# Side-chain swaps in a minibinder for an acyl carrier protein

## The starting interface

The target was an acyl carrier protein from Sporomusaceae, and the binder was a helical miniprotein of 77 residues. Every structure and outcome here reflects how a prediction model saw the interface, and none was measured at the bench.

Target sequence: MEQFIELFSLVMNVPKEGLTLETSKDEIGNWDSFSHLRLVSELEEKFEIIIPYGDIPNLKRIGDFLKYLKE

Starting design: LNGMSRPAARRYLLARARKALAEAKAEPPSRIRSILIAVAETLINYLEANGDVARHILEVIDRNVKKLERNVEELMQ

The starting design met the target with its second and third helices. From helix 2, I35, L36, V39, T42, L43 and Y46 covered a largely hydrophobic strip formed by the target's S33, F34, L37, Y53 and P57. The binder's R31 made a hydrogen bond to the backbone of target G54.

From helix 3, I57, V60 and I61 lay against the target's F34 and R38. Further along, the contacts became more polar. Binder R63 reached target S41, E42 and E45, binder K67 reached target E44 and I51, and binder N64, K67 and N71 gathered around target Y53.

Each new design was built from the incumbent, the best design up to that point, and compared with it.

## Helix 3 and its C-terminal end

M76K was predicted to be neutral. Position 76 lay near the binder's C-terminus, and neither methionine nor lysine kept up any contact with the target, which probably explained why a new charge made little difference. The starting design remained the incumbent.

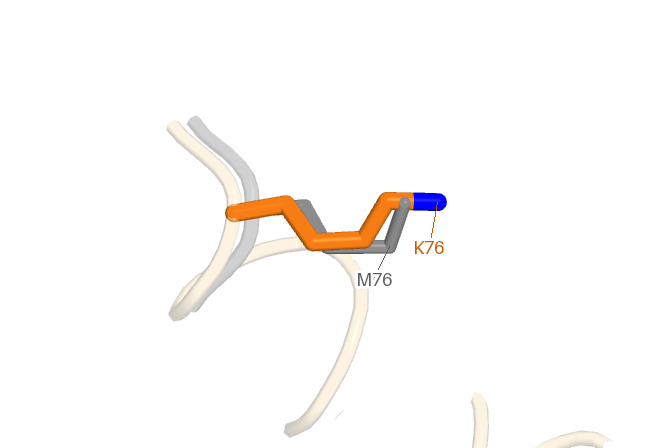
M76K, with the old side chain in gray and the new one in orange; target residues, blue in these close-ups, are too distant to appear here. The close-ups each come from a single predicted structure, whose polar contacts are dashed; the text counts only contacts that most of the models share.

K67Y brought a large predicted loss. The lysine had formed a salt bridge with target E44 and a hydrogen bond to the backbone of target I51, while also resting against target Y53. Tyrosine kept only the Y53 contact. Nearby, binder R63 lost its salt bridge to target E42, and the contacts with target S41 rearranged. The site appeared to suit a flexible chain with a positive tip, able to serve both a carboxylate and a backbone carbonyl. The swap was dropped.

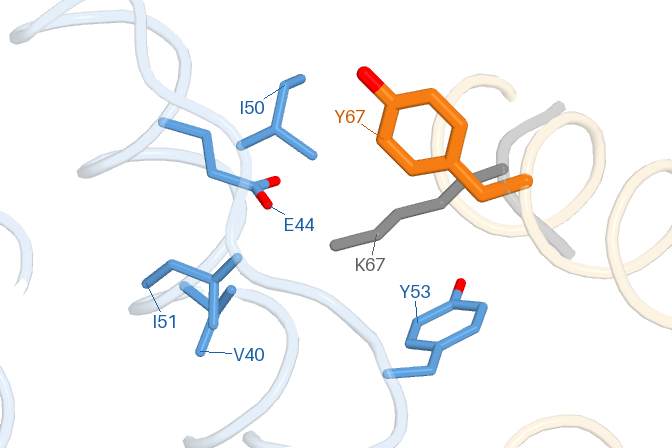
K67Y beside target V40, E44, I50, I51 and Y53.

I61F/K67M was predicted to diminish binding sharply. The model could no longer place the binder with confidence, so the new contacts were unknown. Methionine resembled lysine in shape but lacked the charged amine that had engaged target E44 and I51. Phenylalanine added bulk on helix 3 where I61 had met target F34. The result agreed with a need for lysine at 67, but either swap could have contributed, and neither was kept.

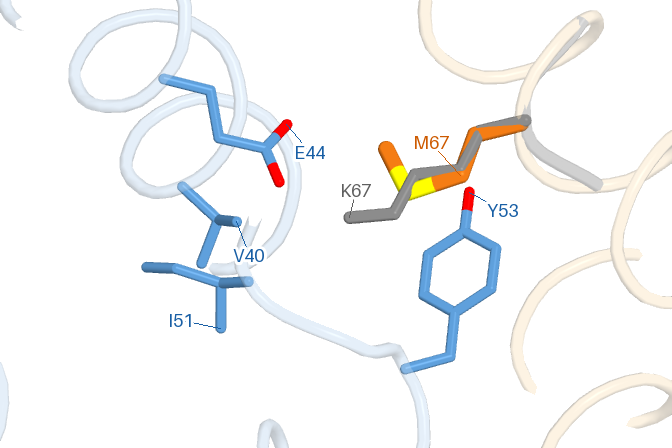
K67M laid onto the earlier design's pose, with target V40, E44, I51 and Y53.

## Helix 2 against target L37 and Y53

With V39N, the modelled interaction got much weaker. Valine had sat against the target's L37 and Y53, and with asparagine there was no reliable bound arrangement. A likely reason was that a polar amide gives up hydrogen bonds to water on burial and would find little to replace them on this hydrophobic surface. Valine stayed.

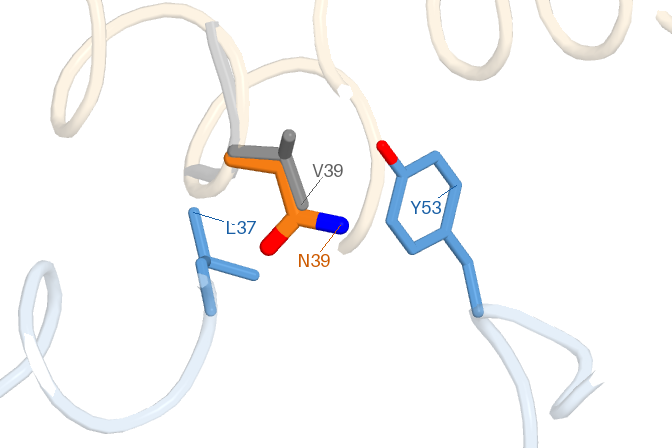
V39N superposed on the earlier design's pose, near target L37 and Y53.

L36F/L43V left predicted binding about where it was. Phenylalanine at 36 leaned on target Y53 as leucine had, while the shorter valine at 43 only grazed target L37. Binder I35 picked up a contact with target G54, and binder R63 lost its salt bridge to target E42. Both positions may have been tolerant of other hydrophobic residues, or opposing effects may have cancelled. The incumbent did not change.

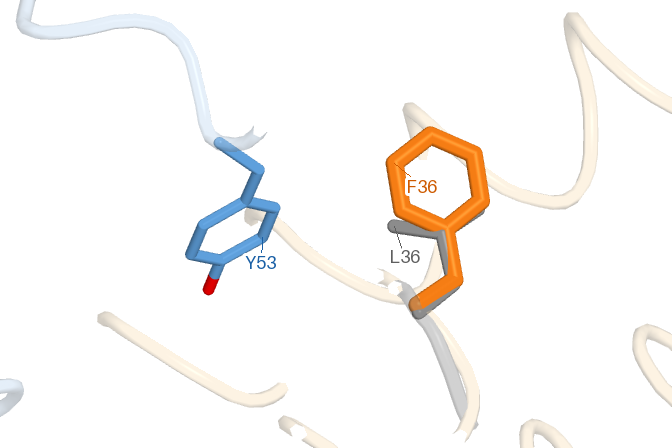
L36F next to target Y53.

M4K/V39I was predicted to be beneficial. Position 4, in the binder's N-terminal loop, had no lasting contact with the target before or after. Isoleucine at 39 met the same target residues as valine, L37 and Y53, and binder I35 gained a contact with target G54. An extra methylene could have filled the hydrophobic site more fully, which would also fit the poor showing of asparagine. Location made V39I the more plausible contributor, though the swaps were not separated. Both were carried forward in the new incumbent.

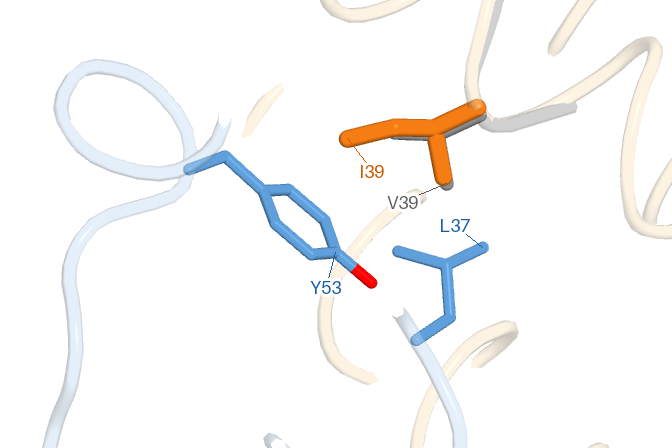
V39I with target L37 and Y53.

## Around target F34 and R38

Y46H/I57F gave a predicted loss. Histidine at 46, on helix 2, still touched target F34, although with a smaller and more polar ring. On helix 3, isoleucine at 57 had spanned target F34 and R38, whereas phenylalanine met only R38. Binder H56 gained a hydrogen bond to target E42. Poorer coverage of F34 was a reasonable explanation, but it could not be assigned to one swap, and the pair was set aside.

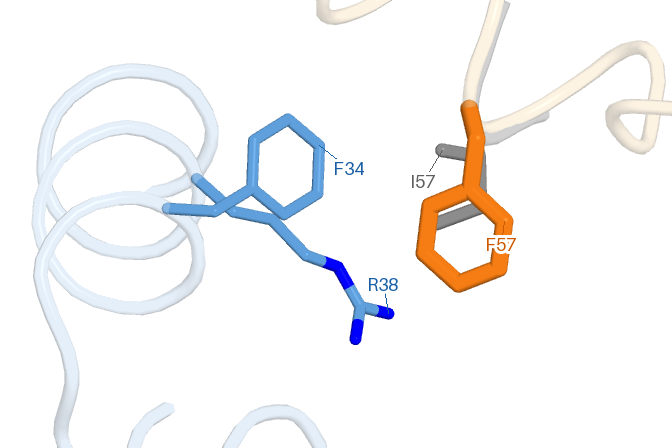
I57F alongside target F34 and R38.

For E59Q, the prediction was essentially unchanged. This helix 3 position made no sustained contact with the target as either glutamate or glutamine. Removing its negative charge offered no evident advantage, despite the acidic residues on the target's face, and E59 was retained.

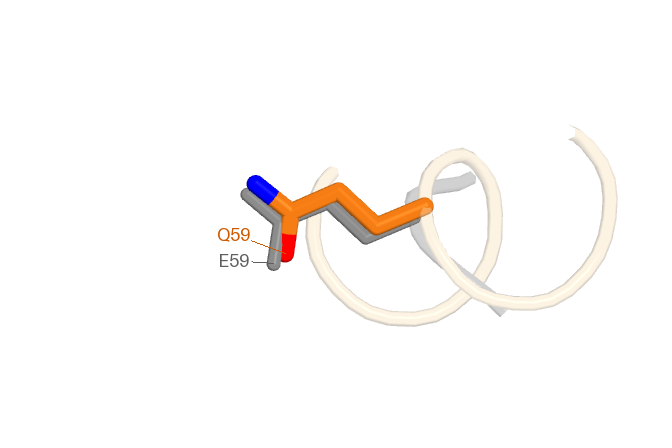
E59Q, with no target residue near enough to be drawn.

I57G was predicted to be deleterious. Without a side chain, position 57 lost its hold on target F34 and R38. Binder R63 also gave up its hydrogen bond to target S41 and its close packing with target E45, while binder H56 and N64 gained hydrogen bonds to target E42 and S41, respectively. As a lone swap, this showed that the isoleucine mattered in the model, presumably for its hydrophobic contact and perhaps also because glycine tends to destabilize helices. It was not adopted.

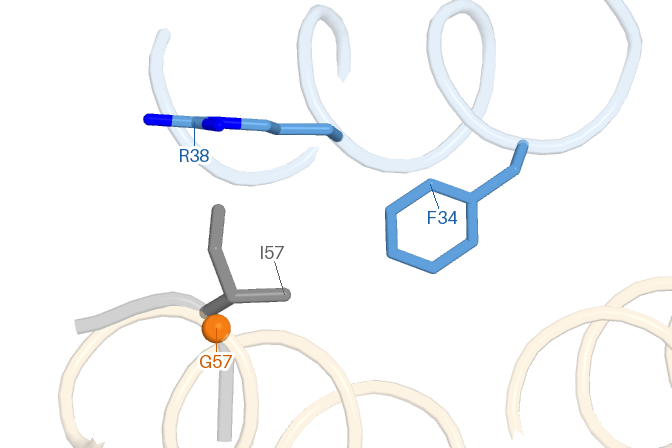
I57G with target F34 and R38.

Y46K/I57W made the modelled interaction far weaker. Both new side chains touched target F34, but tryptophan lacked the isoleucine's contact with target R38, and lysine brought a charge to where an aromatic ring had been. Binder R63 again loosened from target S41 and E45, and binder N64 bonded to S41. No replacement at 57, larger or smaller, had reached both F34 and R38, which suggested that isoleucine's shape suited that space. The lysine could also have been responsible, and both swaps were discarded.

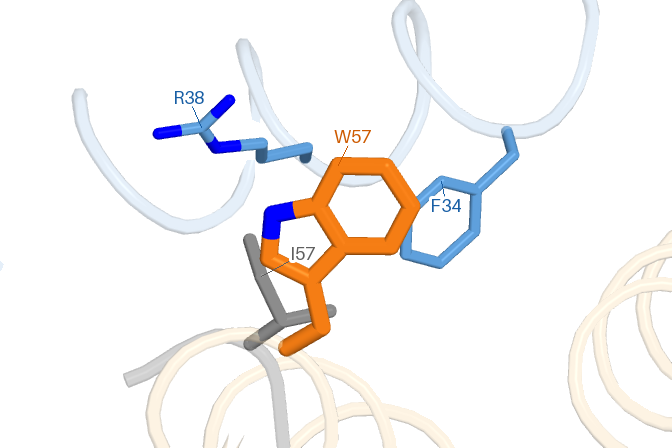
I57W shown with target F34 and R38.

## From target F34 across to Y53 and G54

Y46F/N64R produced a large predicted loss. The binder's position on the target became too uncertain for contacts to be read. Y46F removed only a hydroxyl from the ring beside target F34. N64R was chemically more drastic, replacing a compact helix 3 residue that had hydrogen-bonded to target Y53 with a long, charged one. Crowding or a buried charge at 64 seemed the likelier cause, though this pair could not establish it. The incumbent stood.

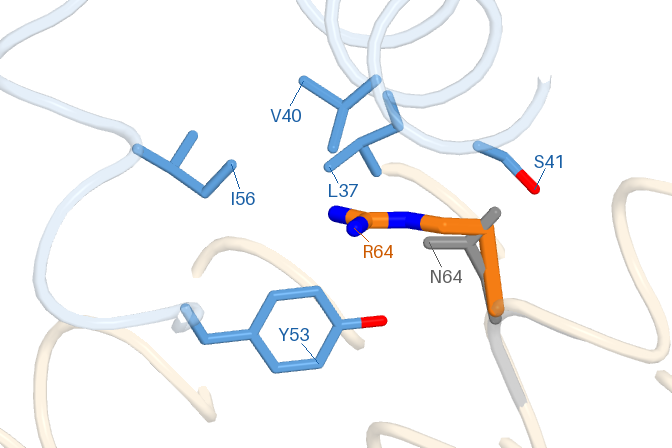
N64R placed on the earlier design's pose, among target L37, V40, S41, Y53 and I56.

R31S/Y46Q was predicted to diminish binding. Serine at 31, early in helix 2, lost the arginine's hydrogen bond to the backbone of target G54. Glutamine at 46 still touched target F34, as binder L43 now did too, but it offered no ring to set against the phenylalanine. Either change might have accounted for the decline, and neither went forward.

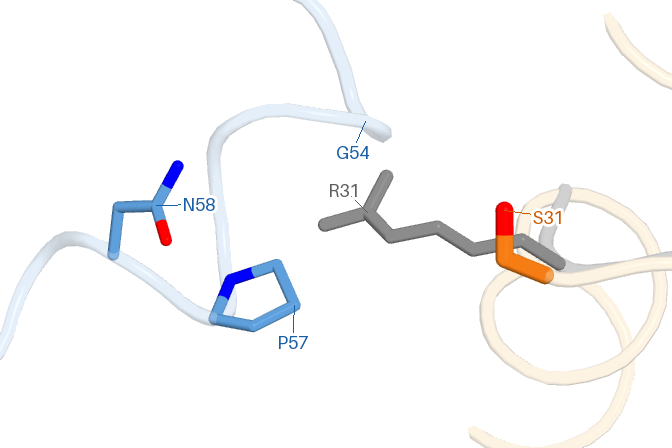
R31S near target G54, P57 and N58.

## The rim around target Y53 and G54

L68F was predicted to be strongly deleterious. Leucine at this helix 3 position had only brushed target Y53, and phenylalanine did the same, while binder L43 gained a contact with target F34. The contacts did not explain so large an effect. One possibility was that L68 helped seat the binder's own helices and that a ring fitted there poorly. Leucine was kept.

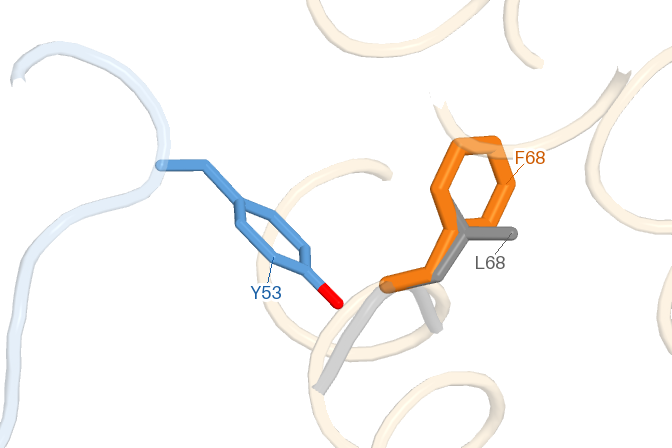
L68F and target Y53.

A15K/R31K came out neutral in the prediction. Position 15, on helix 1, stayed clear of the target. Lysine at 31 did not keep the hydrogen bond to target G54, so that bond appeared dispensable. This shifted some suspicion for the R31S/Y46Q loss toward Y46Q, although lysine preserved a positive charge that serine had not. The incumbent was unchanged.

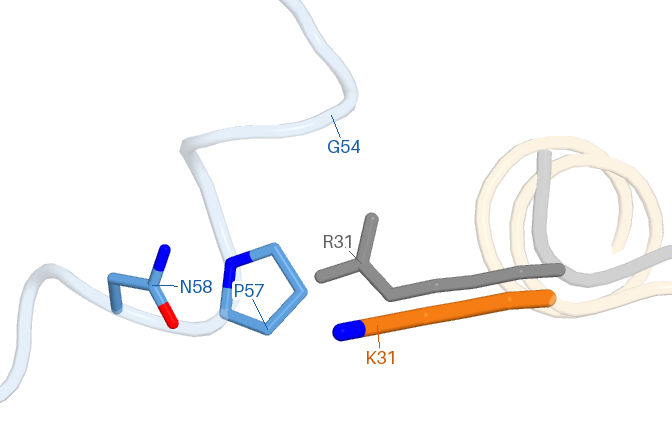
R31K with target G54, P57 and N58.

With N71V, the modelled interaction got weaker. Valine, late in helix 3, still lay against target Y53, but binder N64 lost a hydrogen bond to that tyrosine and binder I35 lost contact with target G54. The branched side chain may have nudged the ring or the helix enough to disturb its neighbors. Asparagine remained in place.

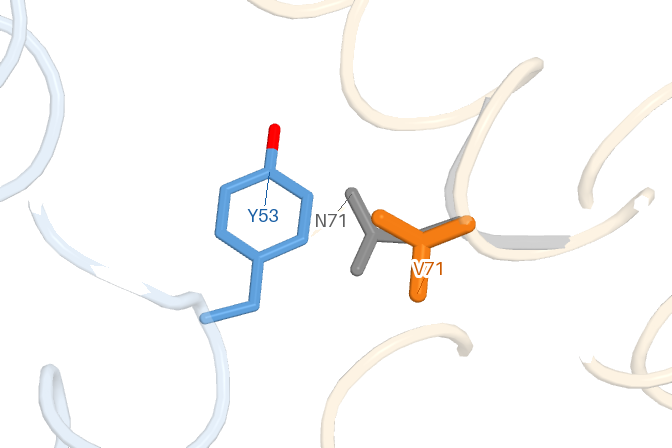
N71V beside target Y53.

L68K led to a steep predicted loss. Although the leucine had made only glancing contact with target Y53, lysine left the model without a trustworthy placement for the binder. Since an aromatic and a charged replacement had both fared badly, a structural role for L68 within the binder seemed more plausible, though it remained an inference. The swap was not kept.

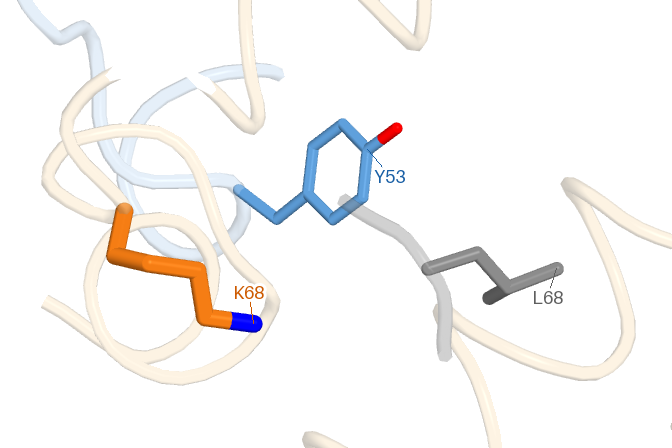
L68K overlaid on the earlier design's pose, with target Y53.

## Helix 3 between target L37, S41 and Y53

N64L was predicted to boost binding. Asparagine had made hydrogen bonds to target Y53 through both its side chain and its backbone. Leucine kept the backbone bond and traded the other for close packing against target L37, S41 and Y53. Binder L43 also gained a contact with target F34, while binder I35 lost its contact with Y53. The site apparently favored a nonpolar residue of about asparagine's size over a polar one, a reading consistent with the earlier N64R design. This design became the incumbent.

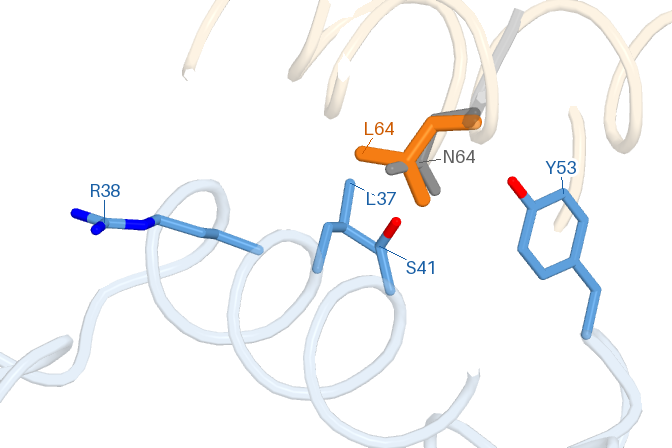
N64L among target L37, R38, S41 and Y53.

## The final design and the target's preferences

The best design overall carried M4K/V39I/N64L. It showed a large predicted gain over the start, and its interface was modelled with confidence.

Final design: LNGKSRPAARRYLLARARKALAEAKAEPPSRIRSILIAIAETLINYLEANGDVARHILEVIDRLVKKLERNVEELMQ

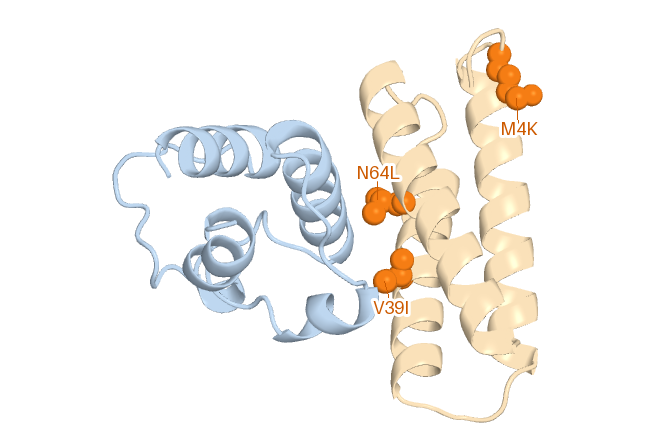
The whole final complex, with the target in pale blue, the binder in pale orange and the side chains that differ from the start as orange spheres.

The predictions favored a hydrophobic center over the target's F34, L37 and Y53. They preferred medium-sized aliphatic side chains on the binder: isoleucine at 39 and leucine at 64 against target L37 and Y53, and isoleucine at 57 across target F34 and R38. Tyrosine at 46 looked worth keeping beside F34, though it was never changed alone.

At the acidic edge, the predictions favored binder K67, which linked target E44, I51 and Y53. Binder R63 lay against target S41 and E45 but was never swapped. Binder L68 and N71 were best left alone, L68 despite its slight contact with the target. Swaps at binder positions 59 and 76, and the pairs at 15 and 31 and at 36 and 43, made little predicted difference.

The changes the predictions argued against were a polar residue at 39, loss of the charged amine at 67, glycine at 57, and a ring or a charge at 68. On the weaker evidence of paired swaps, they also discouraged large rings at 57 and a long, charged side chain at 64.